# Designing a minibinder against a Streptomyces tRNA adenosine deaminase

This site posed an awkward chemical problem: it consisted largely of loops, with aliphatic side chains and prolines scattered among many acidic residues. A binder had to cover nonpolar surface while accommodating nearby carboxylates and backbone polar groups.

The target was a tRNA adenosine deaminase, possibly a single domain of it, from an unclassified Streptomyces: MYFAALLARTEDGWQASDTELDNVETLADLADLAREAAVDDDTVLALIEQEDAWFGVVRVDGEDDPRVFVSDGIAAGRSSYGAMLVDELIGRDDSDTEDLDSLNLDGTEDGEPEPAEDEDAAPGSEPLVPRGPVGDPGILSDLGVTHRELLALDGDALSTLADALGCTDVLEAVR

The starting design was a 65-residue, three-helix minibinder: SRSEKQARYFIKIFGDNPKLLVYIIKQLKKQAEQGSEQSKKRYKYYVKYYKAFKKLYEERKKAQQ

Structure prediction before any mutation:
């Protein structure tokens, strides 16, 4: 149900790796595979998408720690691959469960009532829970995808990213 | 009530991993400060139900002891 690919940056654009990603259990393992796919120690991107649920970007630059963005931490956390990414991100944030007290922001009860903008929802449907993007939304900013663009991606996100990165043909060849 | 329904959904989603809720709220706040209007709306939504979630979570945790 999910798609995953490694794209290695080259002098002339992007090159797809044929590395098998189904056996990856940790972010460290994924980063090692990405480094093996690298061209001249340049950037490697792992692009992951679970259809109709979430997408993720893992970026490896040489020996630097991997950078991660996940479009929806809720949806991703329901899959083993997405949960691997989400758990890593939470673990980097040195907080515990009592951090619930640290988020008590004044004025939230005084804020405006939520507008009824979900009036189009069918009667009896489950309440909408907005997506919860996690990680670094600036992960691709130097490559021409701003944090705002990455956060706004909806439906068919990897196709949109491939267009922005100039790797549409390369990505389509491995789908 | 709608607020009560939403807090129960938050328990369903985050009850076994409350750190995820905290992390999402922190991320949305940062994104809103960087100018994302979409993240600002999402932030307000999560914070609105956060206190109800926290109360239910603490009650659930206490009942399991």
């Amino acid at each position: 149900m999910y798609f995953a690919a490694l794209l290695a940056r080259t002098e002339d654009g992007w090159q797809a790796s044929d590395t098998e990603l189904d056996n990856v259990e940790t972010l460290a393992d994924l980063a090692d595979l990405a480094r093996e796919a690298a061209v001249d120690d340049d950037t490697v991107l792992a692009l992951i998408e679970q259809e109709d649920a979430w997408f993720g970007v893992v970026r490896v630059d040489g020996e630097d720690d991997p950078r991660v963005f996940v479009s929806d931490g809720i949806a991703a956390g329901r899959s083993s691959y997405g949960a691997m990414l989400v758990d890593e991100l939470i673990g980097r944030d040195d907080s515990d469960t009592e951090d619930l007290d640290s988020l008590n922001l004044d004025g939230t009860e005084d804020g405006e009532p939520e507008p009824a903008e979900d009036e189009d929802a069918a009667p009896g449907s489950e309440p909408l829970v907005p997506r919860g993007p996690v990680g670094d939304p600036g992960i691709l900013s130097d490559l021409g995808v701003t944090h705002r663009e990455l956060l706004a991606l909806d439906g068919d996100a990897l196709s949109t990213l491939a267009d922005a990165l100039g790797c549409t043909d390369v990505l389509e060849a491995v789908r | 009530s709608r607020s009560e329904k939403q807090a129960r959904y938050f328990i369903k989603i985050f009850g076994d991993n409350p750190k995820l809720l905290v992390y999402i709220i922190k991320q949305l706040k940062k994104q809103a400060e960087q100018g994302s209007e979409q993240s600002k709306k999402r932030y307000k939504y999560y914070v609105k139900y956060y206190k109800a979630f926290k109360k239910l979570y603490e009650e659930r945790k206490k009942a399991q002891q």

All structures and binding effects here were computed, not measured. Each mutant was made from the best design so far and compared with it. Changes always refer to the binder.

## 1. F14V/L28E/K54A

F14V/L28E/K54A was predicted to destabilize the complex severely and was dropped. No reliable binding mode emerged. Binder Phe14 had rested on target Ile74, Leu28 had grazed target Pro133, and Lys54 had covered target Leu100 while pairing with its neighbor Asp101. Lost nonpolar surface, the lost salt bridge or the added acid could each have contributed.

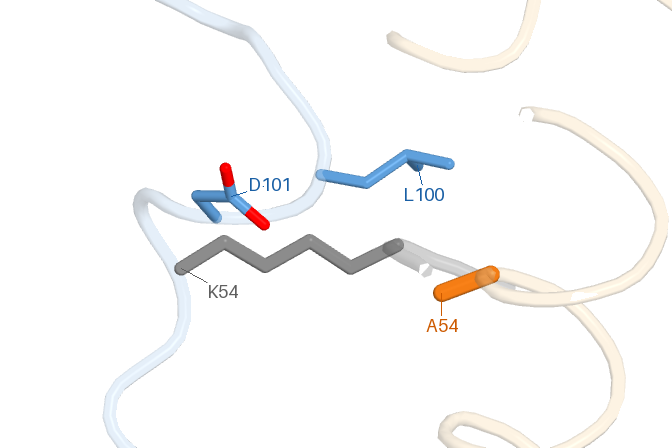
K54A near target Leu100 and Asp101, with the old side chain gray, the new one orange and target residues blue. Throughout, dashed lines are the polar contacts of just the one model drawn; some don't hold up in repeat predictions, and the text doesn't count them.

## 2. Y9K/Y43M/Y46I

Predicted affinity decreased sharply with Y9K/Y43M/Y46I, which was discarded without a trustworthy placement. Binder Tyr9 had lain against target Glu126 and Pro127, while Tyr43 only brushed target Leu105. Tyr46, in helix 3, had covered target Val129 and Pro130 and hydrogen-bonded to the Pro130 backbone, a dual role that isoleucine's side chain cannot fill.

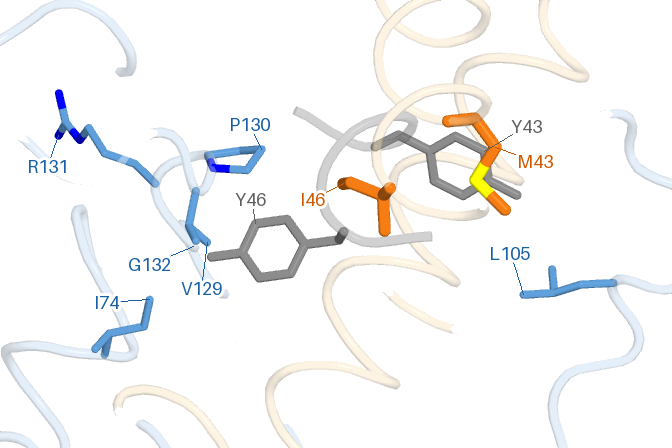
Y46I and Y43M with target Leu105, Val129 and Pro130.

## 3. Q27F/Q31E/Y57H

Q27F/Q31E/Y57H was predicted to be harmless but no improvement, so the starting design stayed. Binder Phe27 spread over target Phe69, Pro133, Val134, Pro137 and Leu151 but lacked glutamine's hydrogen bond to the Gly135 backbone. Glu31 gained a hydrogen bond to target His147, while His57 largely withdrew from target Leu100. Gains and losses may have cancelled.

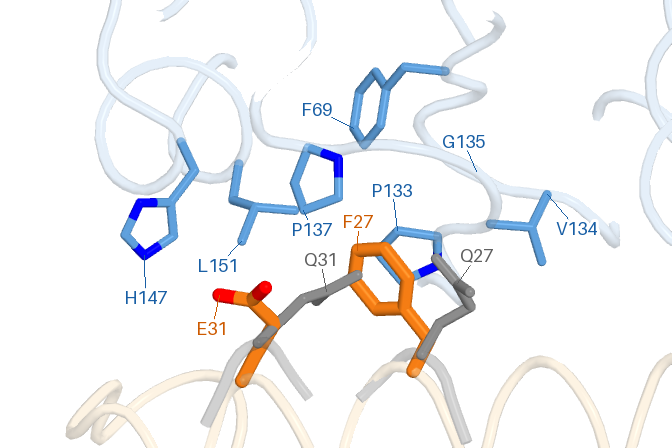
Q27F and Q31E among target Phe69, Val134, Gly135, His147 and Leu151.

## 4. Y23L/R42N/K44R/Y45F

Y23L/R42N/K44R/Y45F was expected to enhance affinity and became the best design so far. In helix 2, Leu23 kept tyrosine's contacts with target Leu89, Ile90, Asp93 and Val134, perhaps fitting this mostly aliphatic patch more comfortably. Binder Asn42 and Phe45 stayed on target Pro130, although Phe45 gave up a hydrogen bond to the target Leu128 backbone. Arg44 had no lasting partner. No single change could be credited.

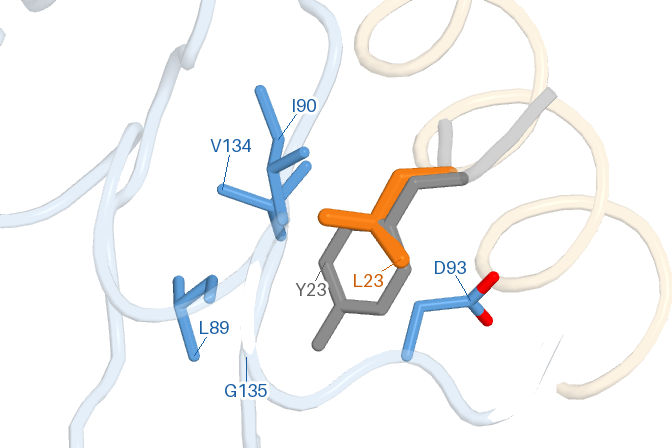
Y23L beside target Leu89, Ile90, Asp93 and Val134.

## 5. I13L/K19A/K26R

I13L/K19A/K26R left predicted affinity essentially unchanged and was not kept. Binder Leu13 still met target Ile74, and Ala19 still reached target Ile90. Like lysine, Arg26 formed a salt bridge with target Asp93, hydrogen-bonded to Ser95 and leaned on Leu103, suggesting that either long cation served.

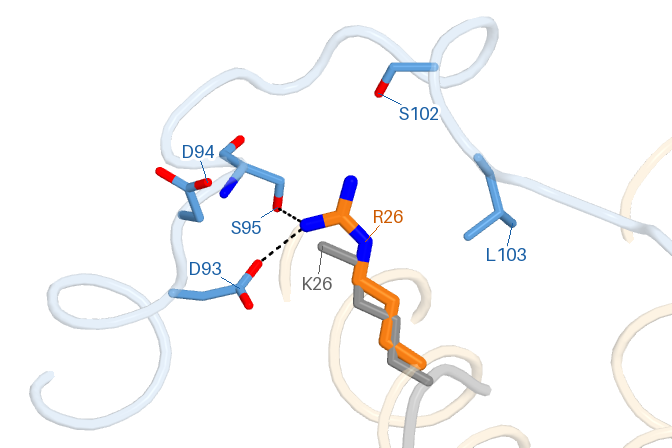
K26R with target Asp93, Ser95 and Leu103.

## 6. V22I/K26E/Y46M

V22I/K26E/Y46M was expected to reduce affinity and was set aside. Binder Ile22 added contact with target Leu100, but Glu26 put a negative charge beside target Asp93, losing the salt bridge and the Ser95 hydrogen bond. Met46 retained packing on target Val129 and Pro130 without the backbone hydrogen bond. Repulsion and lost polar contacts probably outweighed the extra packing.

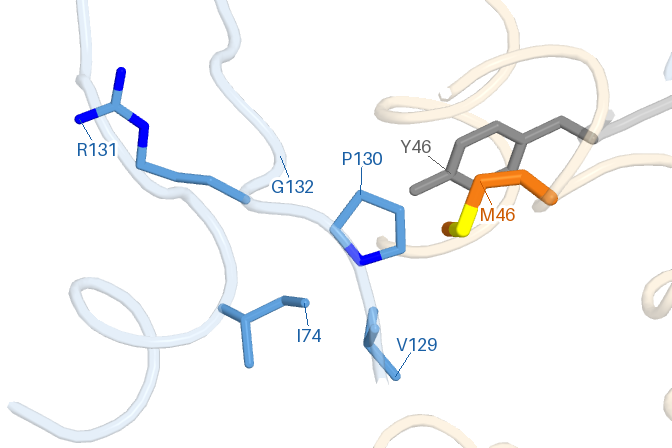
Y46M beside target Val129 and Pro130.

## 7. N17Y/L20F/Y43I

N17Y/L20F/Y43I was predicted to be very harmful and was rejected, with its position on the target unresolved. Binder Leu20 had sat against target Gly73 and Val86, where a rigid ring might not fit. Asn17, in a loop, had only skimmed target Ile90, and Tyr43 had lightly touched target Asn104, Leu105 and Thr108. The cause remained uncertain.

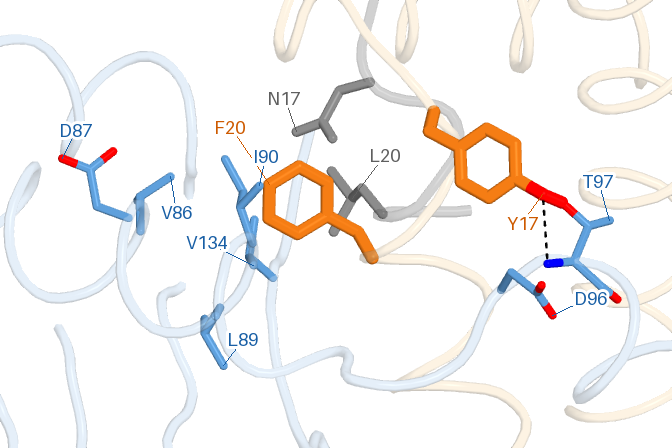
L20F and N17Y near target Val86 and Ile90.

## 8. Y9M/L23A/Y46F

With Y9M/L23A/Y46F, predicted affinity decreased, and mutant 4 stayed ahead. Binder Ala23 was too short to fill the patch leucine had occupied, only grazing target Ile90 and Val134. Phe46 preserved the ring packing but had no hydroxyl for the target Pro130 backbone. Met9 kept target Val129 while losing Glu126 and Pro127.

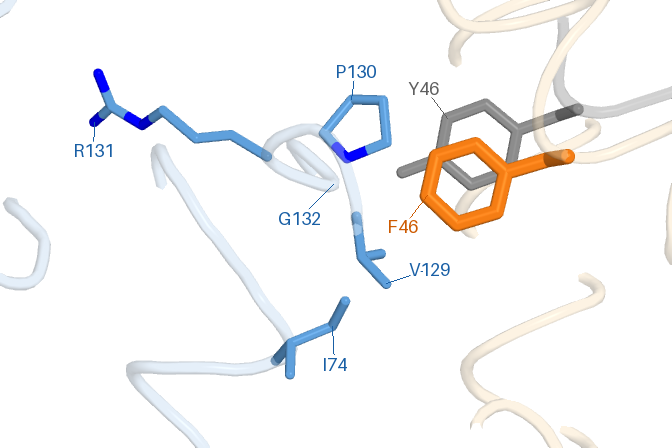
Y46F next to target Val129 and Pro130.

## 9. S3T/K5R/Q31Y

S3T/K5R/Q31Y was predicted to stabilize the complex and was carried forward. Binder Gln31 had touched only target Leu151, whereas Tyr31 also covered Pro133 and Pro137 and hydrogen-bonded to the Gly135 backbone. Aromatic rings pair well with prolines. Since Thr3 and Arg5 made no persistent contacts, tyrosine was the likeliest contributor, though it was not tested alone.

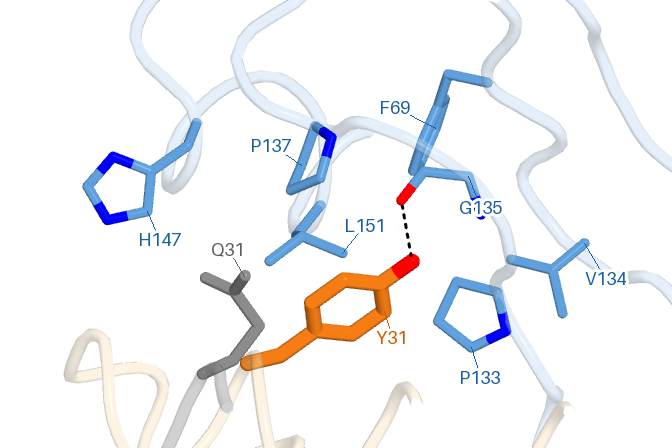
Q31Y among target Pro133, Gly135, Pro137 and Leu151.

## 10. Y9V/G35D/F45L

Y9V/G35D/F45L was predicted to be harmful and was not retained. Binder Leu45 held target Pro130 but lost Val129, as did the neighboring Tyr46, suggesting that the larger ring helped seat this loop. Position 9 remained marginal, and Asp35 approached target Arg148 without forming a salt bridge.

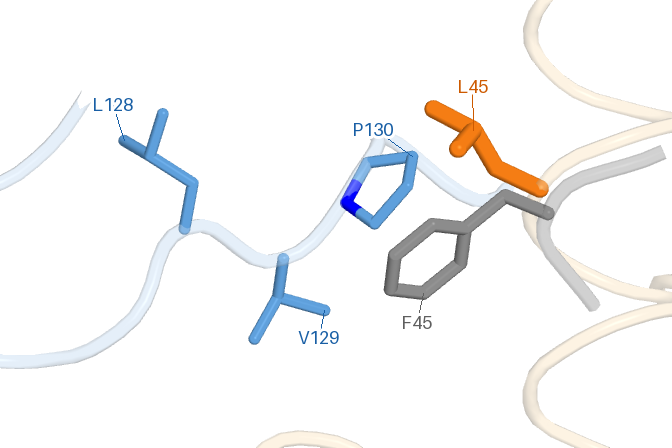
F45L with target Leu128, Val129 and Pro130.

## 11. Q6M/K48R/E58Y

Predicted affinity increased with Q6M/K48R/E58Y, the new best design so far. Binder Met6 settled on target Pro127, where glutamine had only skimmed the loop. Arg48 traded lysine's packing on target Pro113 for a salt bridge with Glu114. Tyr58, replacing an unengaged glutamate, lay on target Leu100 and hydrogen-bonded to its backbone. Each could have helped.

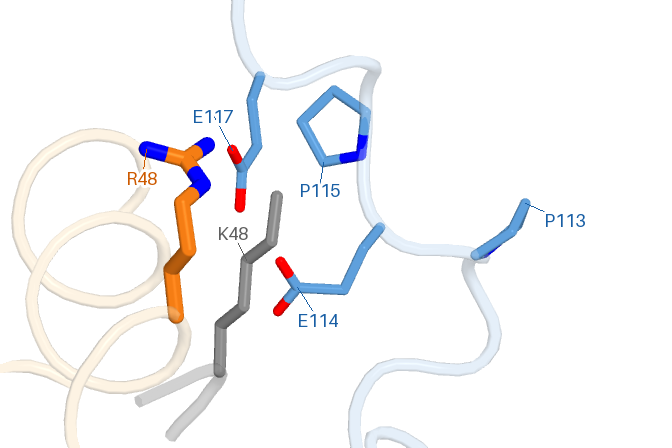
K48R near target Pro113 and Glu114.

## 12. L23F/I24L/F45Y

L23F/I24L/F45Y was expected to reduce affinity greatly and was abandoned. Binder Phe23 lost target Leu89 and Asp93, Leu24 lost target Gly132, and Tyr45 left target Val129 and Pro130 for Pro115. Binder Ile13 also parted from target Ile74. Tyr45 had reached Val129 and Pro130 in the starting design, so its move may have reflected altered packing nearby.

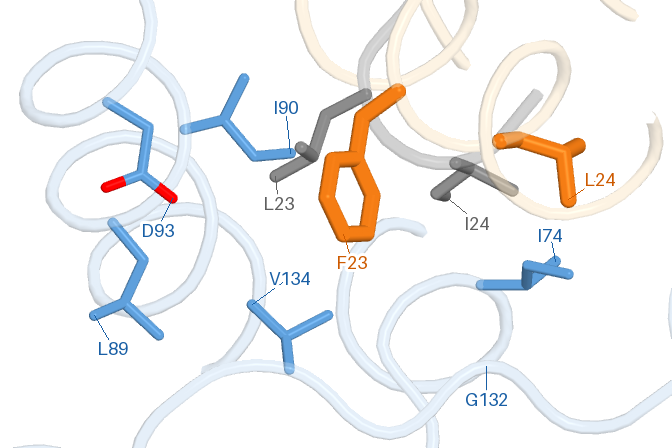
L23F and I24L with target Ile74, Leu89, Ile90, Gly132 and Val134.

## 13. Y9E/Q27N/S36D

Y9E/Q27N/S36D was predicted to be helpful and was adopted. The shorter Asn27 preserved packing on target Val134 and the hydrogen bond to the Gly135 backbone. Asp36, in a binder loop, met target Leu151 more closely than serine had, while Glu9 gave up target Val129. Binder Tyr50 and Phe53 gained contact with target Leu100, but these shifts did not clearly explain the improvement.

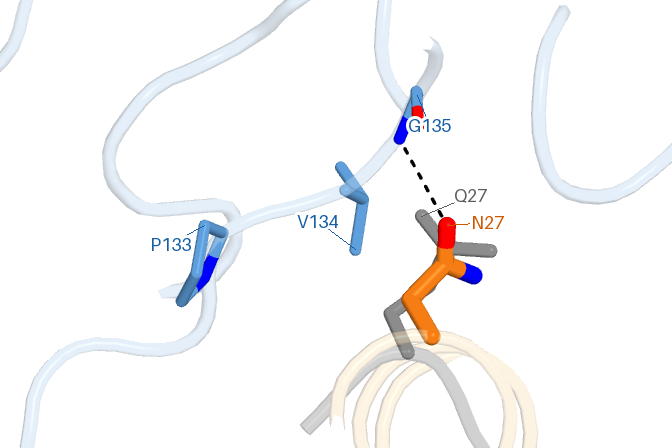
Q27N beside target Pro133, Val134 and Gly135.

## 14. L23Y/Y31W/R44K/R48K

L23Y/Y31W/R44K/R48K was predicted to destabilize the complex, so mutant 13 remained the reference. Binder Trp31 added target Val134 but lost the Gly135 backbone hydrogen bond. Both arginines had engaged target Glu112, Arg48 through a salt bridge, and neither lysine did. Tyr23 kept leucine's partners, leaving those lost contacts as plausible causes.

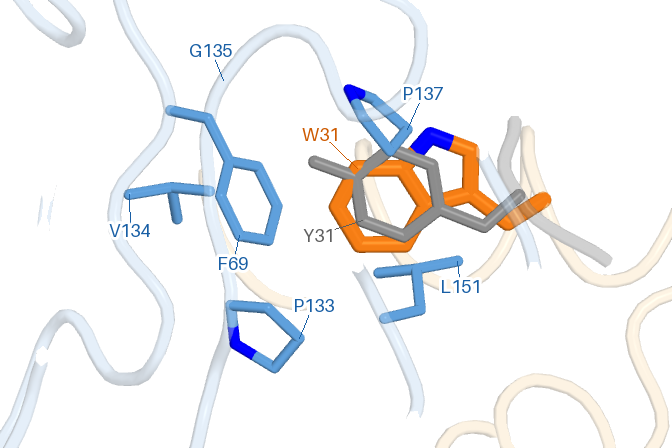
Y31W among target Pro133, Val134, Gly135, Pro137 and Leu151.

## 15. L20M/D36L/R44Y

A steep decrease in predicted affinity ruled out L20M/D36L/R44Y, for which no dependable complex was modelled. Binder Leu20 had touched target Gly73, Asp36 target Leu151, and Arg44 target Glu112. Exchanging two charged residues for bulky, uncharged ones may have disturbed the binder's loop or its attraction to the acidic stretch.

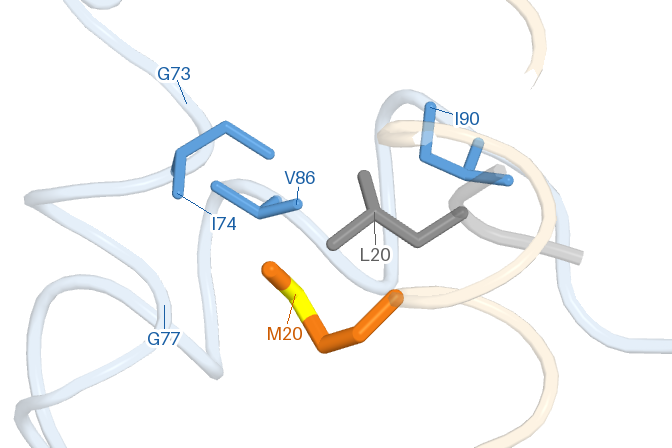
L20M near target Gly73, Ile74 and Val86.

## 16. L20M/S39E/K41R

L20M/S39E/K41R was expected to reduce affinity and was also passed over. Binder Met20 shifted from target Gly73 to Ile74 and Val86, while Ile24 lost Ile74. Glu39 reached target Leu151 as Asp36 left it, and Arg41 found no steady partner. New contacts seemed mainly to displace old ones. A complex still formed in the model, so Met20 alone did not explain mutant 15.

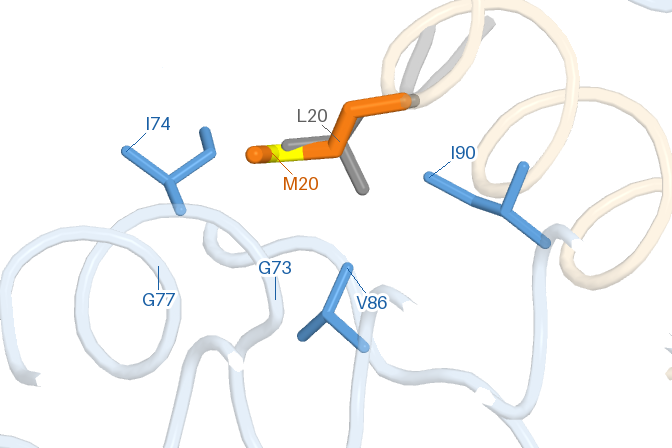
L20M with target Gly73, Ile74, Val86 and Ile90.

## 17. R2Q/G35P/N42R/R48K

Predicted affinity decreased for R2Q/G35P/N42R/R48K, and it was not kept. Binder Gln2 lost arginine's salt bridge with target Glu126 and hydrogen bond to the Asp118 backbone, while Lys48 lost target Glu112 and Pro115. Pro35 gave up glycine's backbone hydrogen bond to target Arg148. Arg42 sat near target Arg131, showing that even this acidic target could present a like charge to a cation.

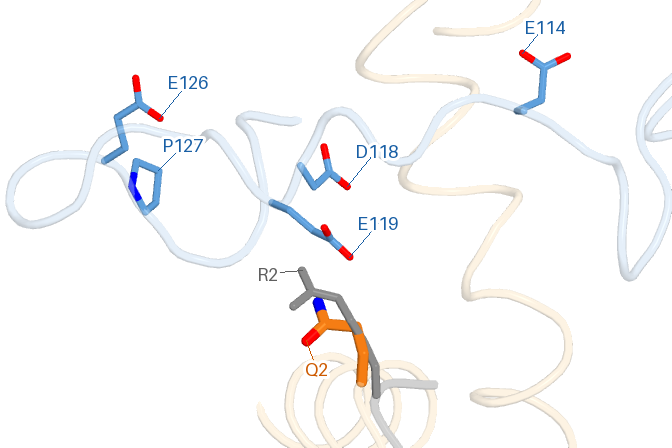
R2Q near target Asp118 and Glu126.

## 18. L20S/Y31N/Y50F

L20S/Y31N/Y50F was predicted to be strongly harmful and was discarded. The binder docked differently: Ser20 left target Gly73 for Pro133, and Asn31 left the target's proline patch for Arg67 and Asp136. Phe50 kept target Leu100, Leu103 and Leu105 but lost the Leu100 backbone hydrogen bond. Shrinking two nonpolar contacts probably loosened the original arrangement.

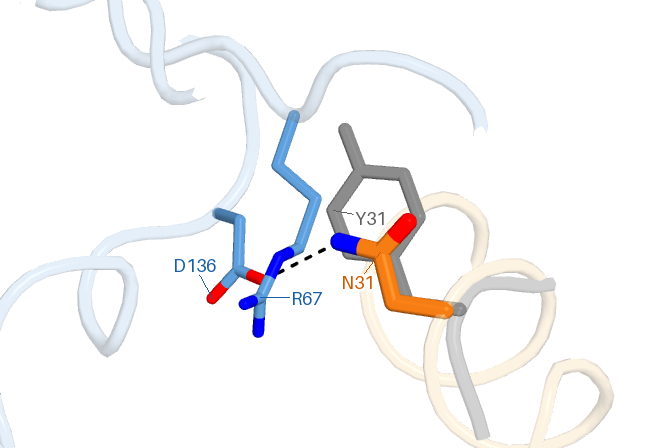
Y31N with target Arg67 and Asp136, the old binder laid onto the new pose.

## What this target wants from a binder

The best design overall was mutant 13, which also carried the changes of mutants 4, 9 and 11. Its predicted affinity was far above the starting design's, and its interface was modelled with confidence.

Final sequence: SRTERMAREFIKIFGDNPKLLVLIIKNLKKYAEQGDEQSKKNYRFYVRYYKAFKKLYYERKKAQQ

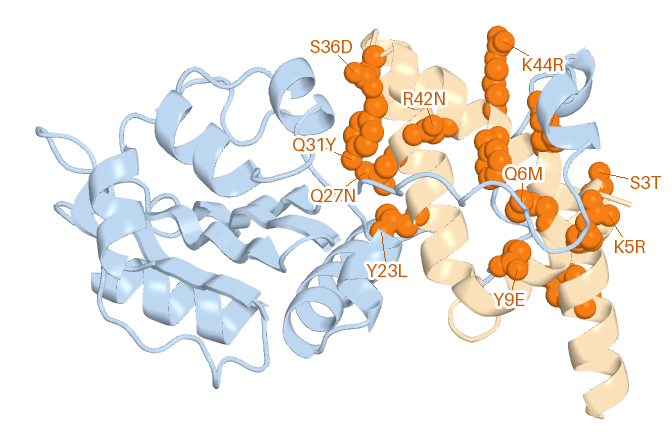
The final complex, with the target pale blue, the binder pale orange and side chains differing from the start as orange spheres.

Because changes came in groups, these preferences are inferences. The predictions favored a snug aliphatic core: binder Leu20 at target Gly73, Leu23 against target Leu89, Ile90 and Val134, and Ile24 at target Ile74 and Gly132. Binder Phe45 covered target Val129 and Pro130, while Phe53, Tyr57 and Tyr58 gathered around target Leu100.

They also favored tyrosines that both packed and bonded to the backbone: binder Tyr31 at target Gly135, Tyr46 at target Pro130 and Tyr50 at target Leu100. Cations suited positions facing acids, with binder Arg2 at target Glu126, lysine or arginine 26 at target Asp93, Arg48 at target Glu112 and Lys54 at target Asp101.

The predictions argued against resizing binder Leu20 or Leu23, removing those tyrosine hydroxyls, placing an acid opposite target Asp93, or placing a cation beside target Arg131.